The target here is a class I SAM-dependent methyltransferase from the Rhizobium/Agrobacterium group, possibly just one domain of it. Enzymes of this family transfer methyl groups from S-adenosylmethionine to their substrates.

Target sequence: MKLYESISFDEVHRNILDLLPEPPAAVLDIGAGSGRDAAALCVRGYVVTAVEPAKMLREEAARLHRELPIEWIEDSLPLLRRMGNRQFDLILISAVWMHLTKSTRRSAVHRLGRLLKPGGRVVVTFREGPADPIRAFSPVRLGEVLADSQSAGIQVIRQVEDPDRLERGKSQWTTVVLEKPL

The binder is a 92-residue helical minibinder, and this is the baseline we begin with.

Starting binder sequence: MSKKEKIKKLLEKYFKKFDKEVEEKLKKLDEDEKEELEDFAEFYKSLSFEDLDSGDYKGVILSIKDIAANDKIDNKISEKLIKKLKKVIEED

This is the structural model for those sequences.
């Protein structure tokens, strides 16, 4: 668990490692799936809340990582109802964004701005490309993310395009980092 | 009236109009869009009154700003409320 997941986390998130807050810090992992990122962050001393709406995935990830103090919650974008008025230093959203409609993405950016501490950051990773009716992808444009961030009063501080190495280079992945002002 | 009671009355008037607008919008939406708007409306109404009850008046304003940003909602009544809320909150 430890070595494989640590190597995978650093490789997957290589473009934002310098933007991680000093631990201990409150981290929200949205769409946690197998818990790979949540576990890697927890091992590094972060206080991790992992959100996964799919019951079977969430229960399996919780069992897999049962020795780590990760808070597992059934919740989802855009509303993150169970987060209430909690605030985080870092929010990770990997490969969830393209599943939202354009309208719900705008609501999600506003909601995320509410869940950030001052100076807190959101890392959004999404695939750019055509709609996929089987996967229910809605196309994501970088300009859309920039506009929604401006509307929510949070700043884009980084944007990076990266070939999809995990899916054998067939598409382009974009990482955007948003930051809430002080 | 206290600051809290003034804000409560403003929110009650606003959400009465808001609920009416949502009912009208729902008539024009497909089933997925209906569910999205219903969930949105329920959440922000609840959050607004939770913030009020806890005395988080900045939180109340933020919730109304988030409502105003939804592209299915006419933002005019939200902008009017935000102006009134700022006046009440900033009174000494």
């Amino acid at each position: 668990m430890k070595l494989y997941e640590s190597i995978s986390f650093d490789e997957v998130h290589r473009n934002i490692l310098d933007l991680l807050p000093e631990p201990p810090a409150a981290v929200l992992d949205i769409g946690a799936g197998s818990g790979r990122d949540a576990a890697a962050l927890c091992v590094r001393g972060y206080v991790v809340t992992a959100v996964e709406p799919a019951k079977m995935l969430r229960e399996e990830a919780a069992r897999l990582h049962r020795e780590l103090p990760i808070e597992w919650i059934e919740d989802s974008l855009p509303l993150l109802r169970r987060m209430g008025n909690r605030q985080f230093d870092l929010i990770l959203i990997s490969a969830v964004w393209m599943h939202l409609t354009k309208s719900t993405r705008r609501s999600a950016v506003h909601r995320l701005g509410r869940l950030l501490k001052p100076g807190g950051r959101v890392v959004v990773t999404f695939r750019e490309g055509p709609a996929d009716p089987i996967r229910a992808f809605s196309p994501v444009r970088l300009g859309e993310v920039l506009a929604d961030s401006q509307s929510a009063g949070i700043q884009v501080i980084r944007q990076v395009e990266d070939p999809d190495r995990l899916e054998r280079g067939k598409s382009q992945w974009t990482t955007v980092v948003l930051e809430k002002p002080l | 009236m206290s600051k809290k009671e003034k804000i409560k009355k403003l929110l009650e008037k606003y959400f009465k109009k808001f609920d009416k607008e949502v009912e009208e919008k729902l008539k024009k939406l497909d089933e997925d869009e209906k569910e999205e708007l219903e969930d949105f409306a329920e959440f922000y109404k609840s959050l607004s009154f939770e913030d009020l009850d806890s005395g988080d008046y900045k939180g109340v304003i933020l919730s109304i700003k988030d409502i105003a940003a939804n592209d299915k909602i006419d933002n005019k009544i939200s902008e009017k409320l935000i102006k009134k809320l700022k006046k009440v909150i900033e009174e000494d």

The site is a patch of helix and loop rich in positive charge. The target's Arg81, Arg106, Arg111 and Arg114 sit there, along with Leu79, Asn85, Ser103 and His110. The binder covers it with its second and third helices and the loop after the third. Binder Phe43 packs on target Leu79, Arg81 and Arg111, while binder Glu42 and Asp51 form salt bridges with Arg81 and Arg114. Both the structures and the binding outcomes below come from a structure prediction model; nothing has been measured.

## Mutant 1: positions 36, 40 and 69

Three mutations go in together: glutamate 36 to lysine, phenylalanine 40 to leucine, and alanine 69 to leucine. In the baseline, Glu36 grazes the target's Thr101 and Thr104, and Phe40 grazes Leu79 and Ser107. Ala69 packs on His110, and its backbone hydrogen-bonds to Arg106.

The model says this trio greatly weakens the interface with the target, so the baseline stays. It finds no binding arrangement it trusts, which leaves no new contacts to read. Putting a positive lysine near an arginine-rich patch probably doesn't help, but the three mutations can't be separated.

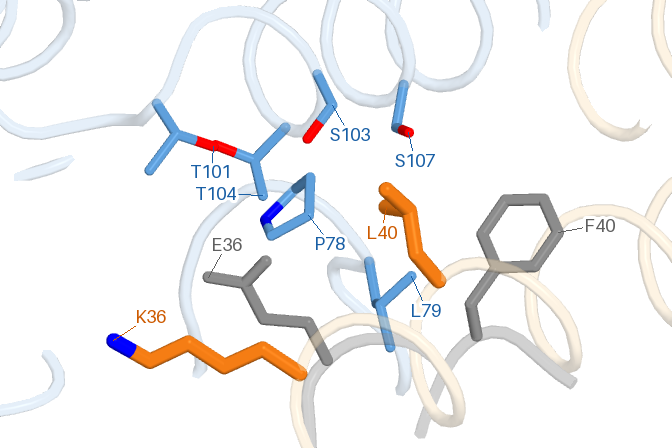
Phenylalanine 40 to leucine and glutamate 36 to lysine, with the old side chains in gray, the new ones in orange, and target residues including Leu79, Thr104 and Ser107 in blue. Throughout, dashed lines are the polar contacts of just the one model drawn; only those that persist from model to model count as bonds in the text.

## Mutant 2: positions 43 and 59

Phenylalanine 43 becomes tryptophan and glycine 59 becomes alanine. Phe43, on the second helix, packs on target Leu79, Arg81 and Arg111. Gly59, at the third helix, only brushes Arg114.

In this double variant, the binder's predicted hold on the target is much weaker, and the baseline is kept. Again no reliable pose emerges. Tryptophan is bulkier than phenylalanine and may not fit, though the change at 59 could also contribute.

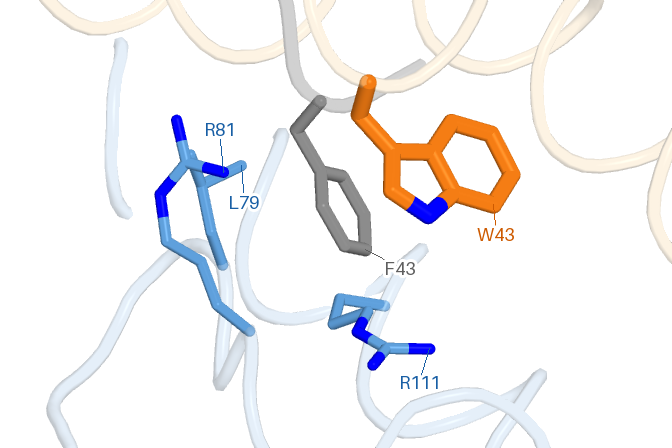
Phenylalanine 43 to tryptophan, laid onto the earlier design's pose, with target Leu79, Arg81 and Arg111.

## Mutant 3: position 62

A single mutation, leucine 62 to tryptophan. Leu62 sits on the third helix and packs on the target's Arg114.

Set against the baseline, the variant's predicted binding is found to be far inferior, and the mutation is dropped. The model can't place the binder with confidence. Since this is the only change, it is the one to blame, and the likely problem is the size of tryptophan.

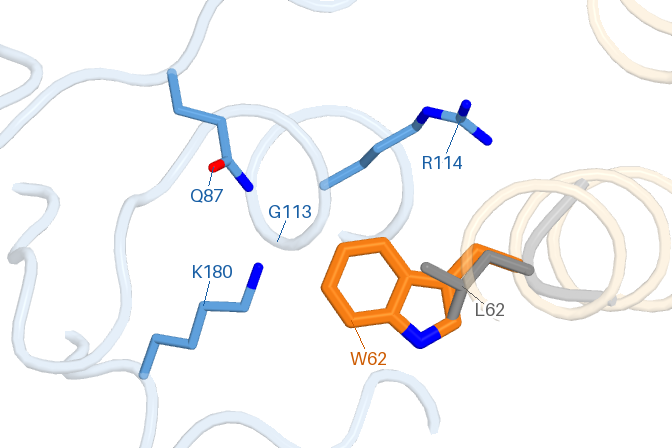
Leucine 62 to tryptophan, with target Gln87, Gly113, Arg114 and Lys180.

## Mutant 4: positions 43 and 71

Phenylalanine 43 goes to glutamine and aspartate 71 to histidine. Phe43 has the packing described above, and Asp71, in the loop after the third helix, hydrogen-bonds to target Ser103.

If both are introduced into the binder, binding to the target is predicted to weaken severely, so the baseline doesn't move. No dependable pose comes back. Glutamine is polar and lacks an aromatic ring, so it probably packs less well beside Leu79, but the histidine may share the blame.

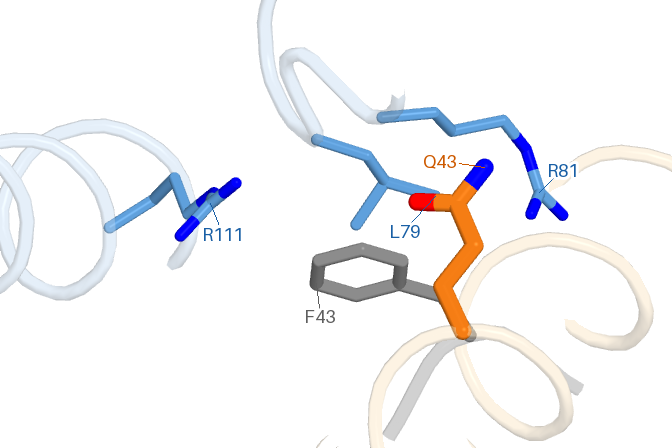
Phenylalanine 43 to glutamine, laid onto the earlier design's pose, with target Leu79, Arg81 and Arg111.

## Mutant 5: position 40

Phenylalanine 40 to tryptophan, alone. Phe40 lies on the second helix and lightly touches the target's Leu79 and Ser107.

The model says the mutation weakens the interface with the target, though less drastically than the mutants so far. The baseline stands. Trp40 makes the same light touches, and binder Glu36 gains a hydrogen bond to Thr104. Those contacts don't explain the drop.

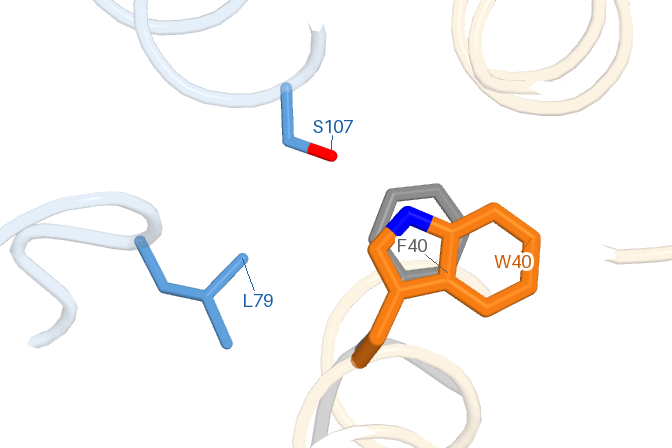
Phenylalanine 40 to tryptophan, with target Leu79 and Ser107.

## Mutant 6: position 56

Aspartate 56 to asparagine. Asp56 is in the loop between the second and third helices and has no steady contact with the target.

In this variant, the binder's hold on the target is predicted to be stronger, and it becomes the new baseline. Asn56 now brushes target Asn85, and binder Phe40 packs on Ser107. The mutation removes a negative charge while keeping a similar size, but contacts this slight don't really account for the gain.

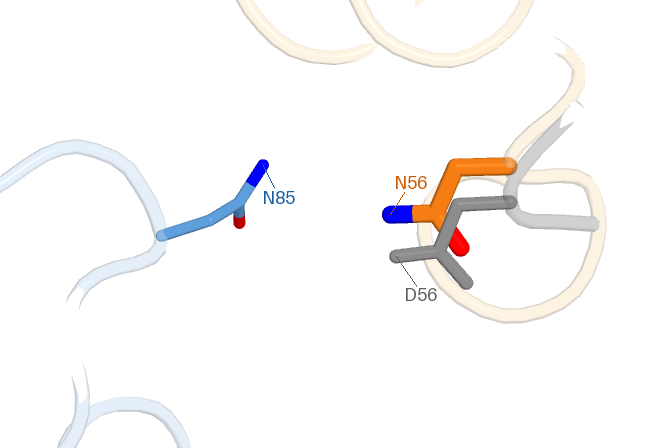
Aspartate 56 to asparagine, with target Asn85.

## Mutant 7: positions 36 and 51

Glutamate 36 becomes serine and aspartate 51 becomes threonine. Glu36 packs on target Thr104. Asp51, near the end of the second helix, hydrogen-bonds to Asn85 and forms a salt bridge with Arg114.

Set against the baseline, the pair is predicted to bind far less well, and neither mutation is carried forward. The model settles on no convincing pose. Both mutations remove a negative charge facing a positive site, which is a plausible cause, but the pair doesn't say which matters more.

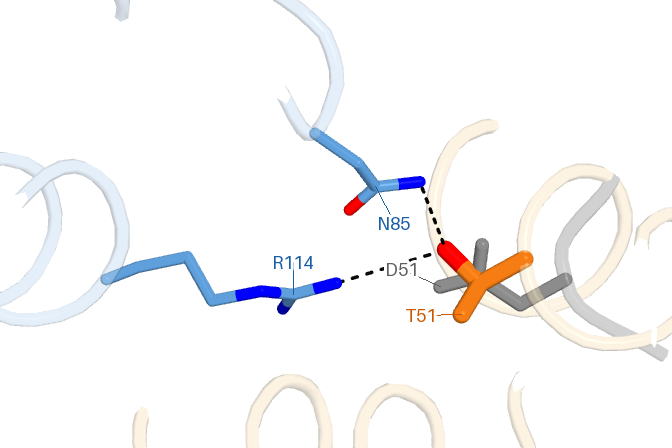
Aspartate 51 to threonine, with target Asn85 and Arg114.

## Mutant 8: positions 51, 61 and 62

Aspartate 51 goes to asparagine, isoleucine 61 to valine, and leucine 62 to aspartate. Asp51 has the two contacts just described, Ile61 has no steady one, and Leu62 packs on target Arg114.

If all three are introduced, binding to the target is predicted to improve, and the baseline now includes them. Asn51 keeps the hydrogen bond to Asn85 but gives up the salt bridge with Arg114. Asp62 supplies one instead while still packing there, and binder Asp66 also packs on Arg114. Ser63 loses its hydrogen bond to that arginine. An acid at 62 suits Arg114 by charge, though the gain belongs to the trio.

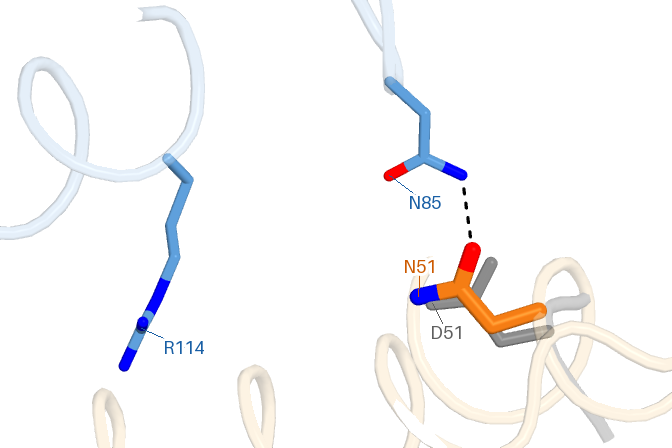
Aspartate 51 to asparagine, with target Asn85 and Arg114.

## Mutant 9: positions 63 and 72

Serine 63 to aspartate and lysine 72 to histidine. Ser63, on the third helix, has no steady contact at this point, and Lys72, in the following loop, hydrogen-bonds to target Ser103.

The model says the pair strengthens the interface with the target, so it becomes the baseline. Asp63 forms a salt bridge with Arg114, replacing the one from Asp62. His72 only grazes Ser103, and Asp71 loses its hydrogen bond there, while Glu36 gains one. The new acid opposite an arginine is the likeliest help, but the histidine isn't tested apart from it.

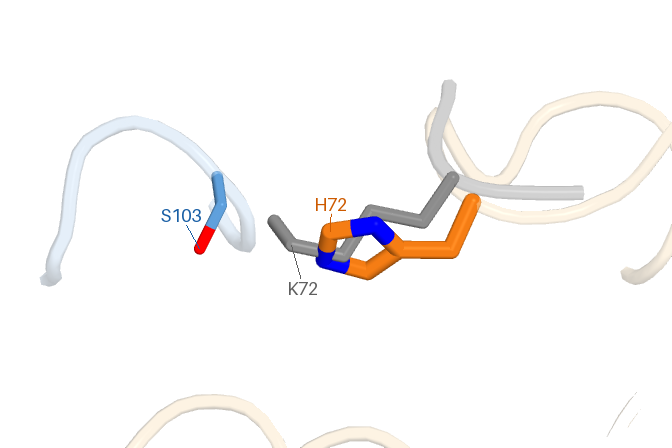
Lysine 72 to histidine, with target Ser103.

## Mutant 10: position 40

Phenylalanine 40 to tryptophan returns, now on the improved baseline, where Phe40 packs on target Ser107.

In this variant, the binder's hold on the target is predicted to be much weaker, and phenylalanine stays. Trp40 only skims Leu79 and Ser107. Binder Asn70 gains a hydrogen bond to Ser107, but Glu36 loses its hydrogen bonds to Thr101 and Ser103. The larger ring probably disturbs its surroundings.

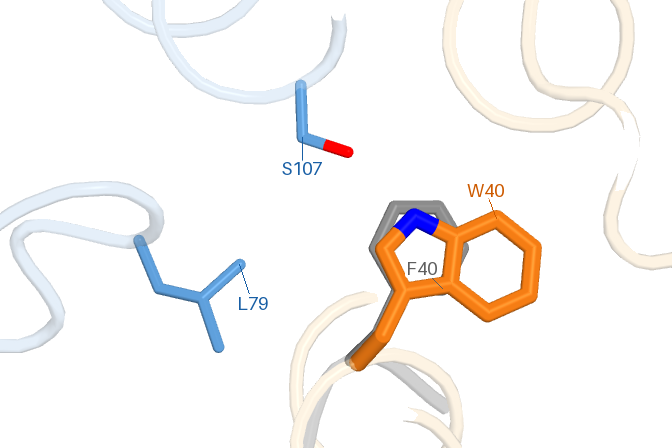
Phenylalanine 40 to tryptophan on the newer baseline, with target Leu79 and Ser107.

## Mutant 11: positions 42, 44 and 50

Three second-helix mutations: glutamate 42 to aspartate, tyrosine 44 to histidine, and glutamate 50 to leucine. Glu42 now just touches target Arg81, Tyr44 lightly meets Leu79 and Arg111, and Glu50 has no steady contact.

Set against the baseline, this variant is predicted to be far inferior, and the baseline is unchanged. No trustworthy pose results. With such light contacts beforehand, nothing points to a particular culprit.

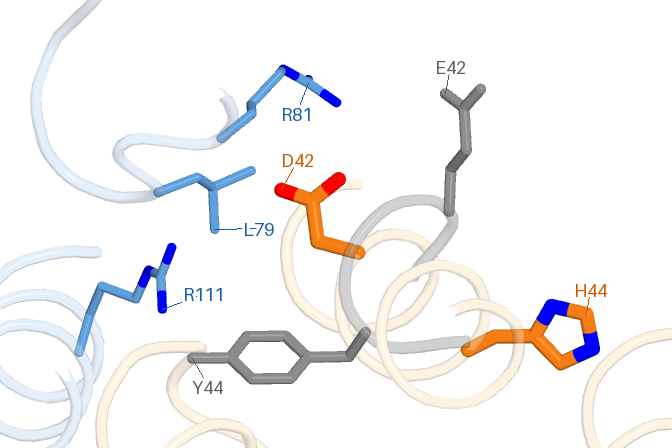
Glutamate 42 to aspartate and tyrosine 44 to histidine, laid onto the earlier design's pose, with target Leu79, Arg81 and Arg111.

## Mutant 12: positions 43 and 70

Phenylalanine 43 to tryptophan is paired with asparagine 70 to tyrosine. Phe43 still packs on target Leu79, Arg81 and Arg111, and Asn70, in the loop, brushes Ser107.

If the two are introduced together, binding to the target is predicted to weaken, and the baseline holds. Trp43 keeps Leu79 and Arg81 but not Arg111. Tyr70 packs on Ser103 and Thr104, yet Asn51 loses its hydrogen bond to Asn85 and Asp66 its packing on Arg114. The added aromatic surface apparently doesn't repay those losses.

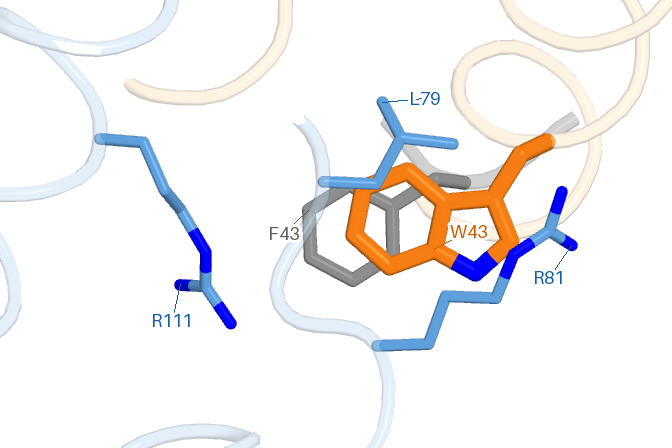
Phenylalanine 43 to tryptophan, with target Leu79, Arg81 and Arg111.

## Mutant 13: position 66

Aspartate 66 to glutamate, alone. Asp66, on the third helix, hydrogen-bonds to target His110, and packs on and forms a salt bridge with Arg114.

The model says this mutation greatly weakens the interface with the target, so aspartate remains. Glu66 keeps the salt bridge and packs on His110 and Arg111, but the hydrogen bond to His110 is gone. The charge is the same, so the longer side chain is the likely trouble, even if the contacts hardly explain so large a drop.

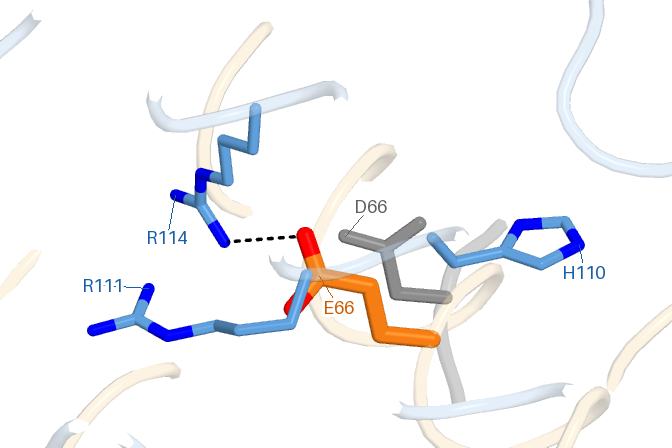
Aspartate 66 to glutamate, with target His110, Arg111 and Arg114.

## Mutant 14: position 43

Phenylalanine 43 to tyrosine, with no companion. The old ring packs on target Leu79, Arg81 and Arg111.

In this variant, the binder's hold on the target is predicted to be much weaker, and the baseline keeps its phenylalanine. Tyr43 still packs on Leu79 and Arg81 but loses Arg111. Elsewhere, Glu36 drops its hydrogen bond to Ser103, and Asp66 no longer packs on Arg114. The extra hydroxyl, polar and slightly larger, is probably unwelcome here.

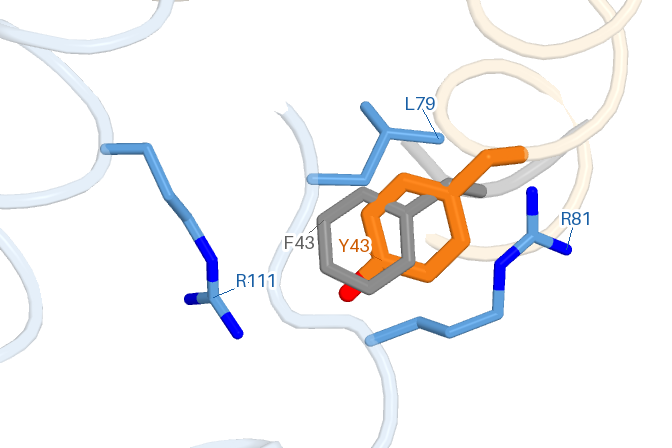
Phenylalanine 43 to tyrosine, with target Leu79, Arg81 and Arg111.

## Mutant 15: positions 39 and 63

Aspartate 39 to threonine and aspartate 63 to serine. The first acid forms a salt bridge with target Arg81, the second with Arg114.

Set against the baseline, the double variant's predicted binding is found to be far inferior, and both acids stay. Thr39 merely grazes Leu79 and Arg81, and Ser63 has no steady contact, although Asp62 picks up a salt bridge with Arg114. Losing two negative charges at an arginine-rich site is the likely reason, without showing which counts more.

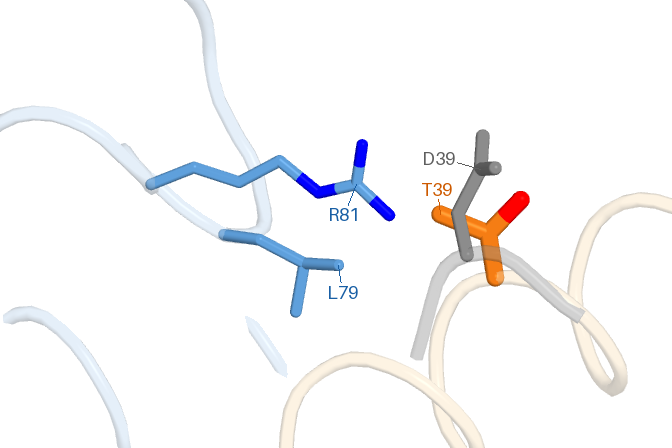
Aspartate 39 to threonine, with target Leu79 and Arg81.

## Mutant 16: positions 43, 47 and 66

Phenylalanine 43 to glutamate, leucine 47 to histidine, and aspartate 66 to alanine. Phe43 and Asp66 have the contacts already described, and Leu47 lightly touches target Gly84, Asn85, Arg111 and Arg114.

If these three are introduced, binding to the target is predicted to weaken severely, and the baseline is retained. The binder shifts on the surface. Residue 43 now offers only a backbone hydrogen bond to Arg81, His47 packs on Leu79 and Arg81, and Ala66 meets Ser107. The Asn51 and Asp63 contacts disappear. Losing both the aromatic ring and an acid probably hurts, but the shares can't be divided.

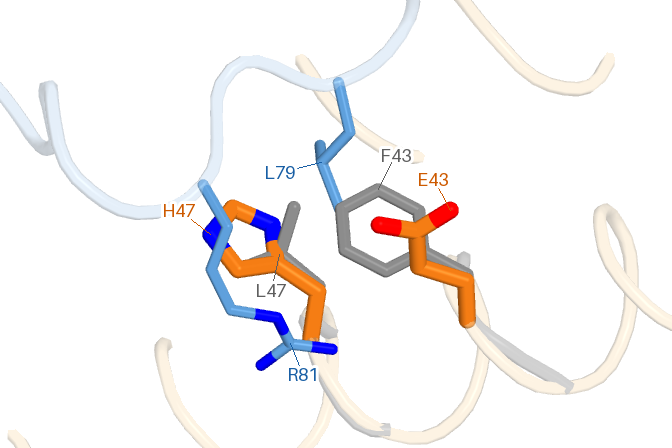
Phenylalanine 43 to glutamate and leucine 47 to histidine, with the old binder laid onto the new pose, and target Leu79 and Arg81.

## Mutant 17: position 63

Aspartate 63 to glutamate, alone. Asp63 forms a salt bridge with target Arg114.

The model says the mutation weakens the interface with the target, so aspartate is kept. Glu63 just touches Asn85. Asp62 takes over the salt bridge with Arg114, and Asp71 gains one with Arg106. Charge is conserved, so the extra length of glutamate is the likely difference.

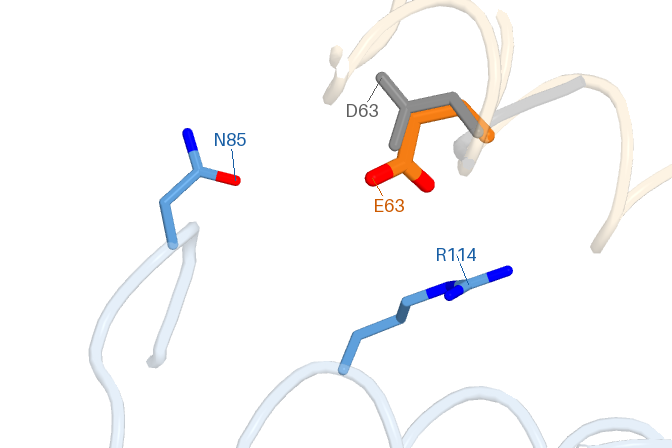
Aspartate 63 to glutamate, with target Asn85 and Arg114.

## Mutant 18: position 39

Aspartate 39 to alanine, alone. This removes the acid that forms a salt bridge with target Arg81.

In this variant, the binder's hold on the target is predicted to be about the same, and the baseline stays as it is. Ala39 only skims Leu79 and Arg81, while Asp71 gains a salt bridge with Arg106, which may offset the loss.

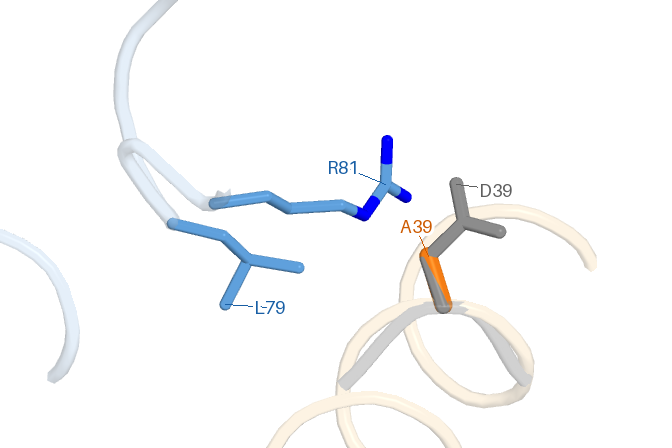
Aspartate 39 to alanine, with target Leu79 and Arg81.

## Where the design ends up

The overall best is the baseline set by mutant 9. It carries aspartate 56 to asparagine, aspartate 51 to asparagine, isoleucine 61 to valine, leucine 62 to aspartate, serine 63 to aspartate, and lysine 72 to histidine. It is predicted to bind far better than the starting design.

Final binder sequence: MSKKEKIKKLLEKYFKKFDKEVEEKLKKLDEDEKEELEDFAEFYKSLSFENLDSGNYKGVVDDIKDIAANDHIDNKISEKLIKKLKKVIEED

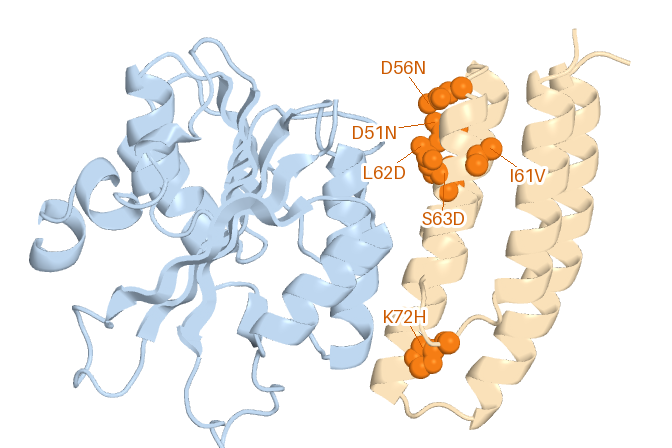
The whole final complex, with the target in pale blue, the binder in pale orange, and the side chains that differ from the start as orange spheres.

## What this target wants from a binder

The predictions favor a compact aromatic in the middle and short acids around it. Position 43 wants phenylalanine against target Leu79, Arg81 and Arg111. Tyrosine fails there on its own, and tryptophan, glutamine and glutamate all fail in company. Position 40 also prefers phenylalanine, since tryptophan loses on two different baselines.

On the third helix, positions 63 and 66 want aspartate facing Arg114, with 66 also reaching His110. Glutamate is worse at both, so length seems to matter as well as charge. At 62, tryptophan is poor, and aspartate appears only in a winning trio. Asparagine at 51 belongs to that same trio and keeps the hydrogen bond to Asn85. Asparagine at 56 helps by itself, for reasons the contacts don't make clear.

Glutamate 36 is worth keeping for its hydrogen bonds to Thr101 and Ser103, though its replacements were only tried alongside other mutations. Position 39 is more forgiving: alanine costs little there, despite the lost salt bridge. The things to avoid are oversized or polar replacements for the central phenylalanine, longer acids at 63 and 66, and the assumption that every arginine contact carries equal weight.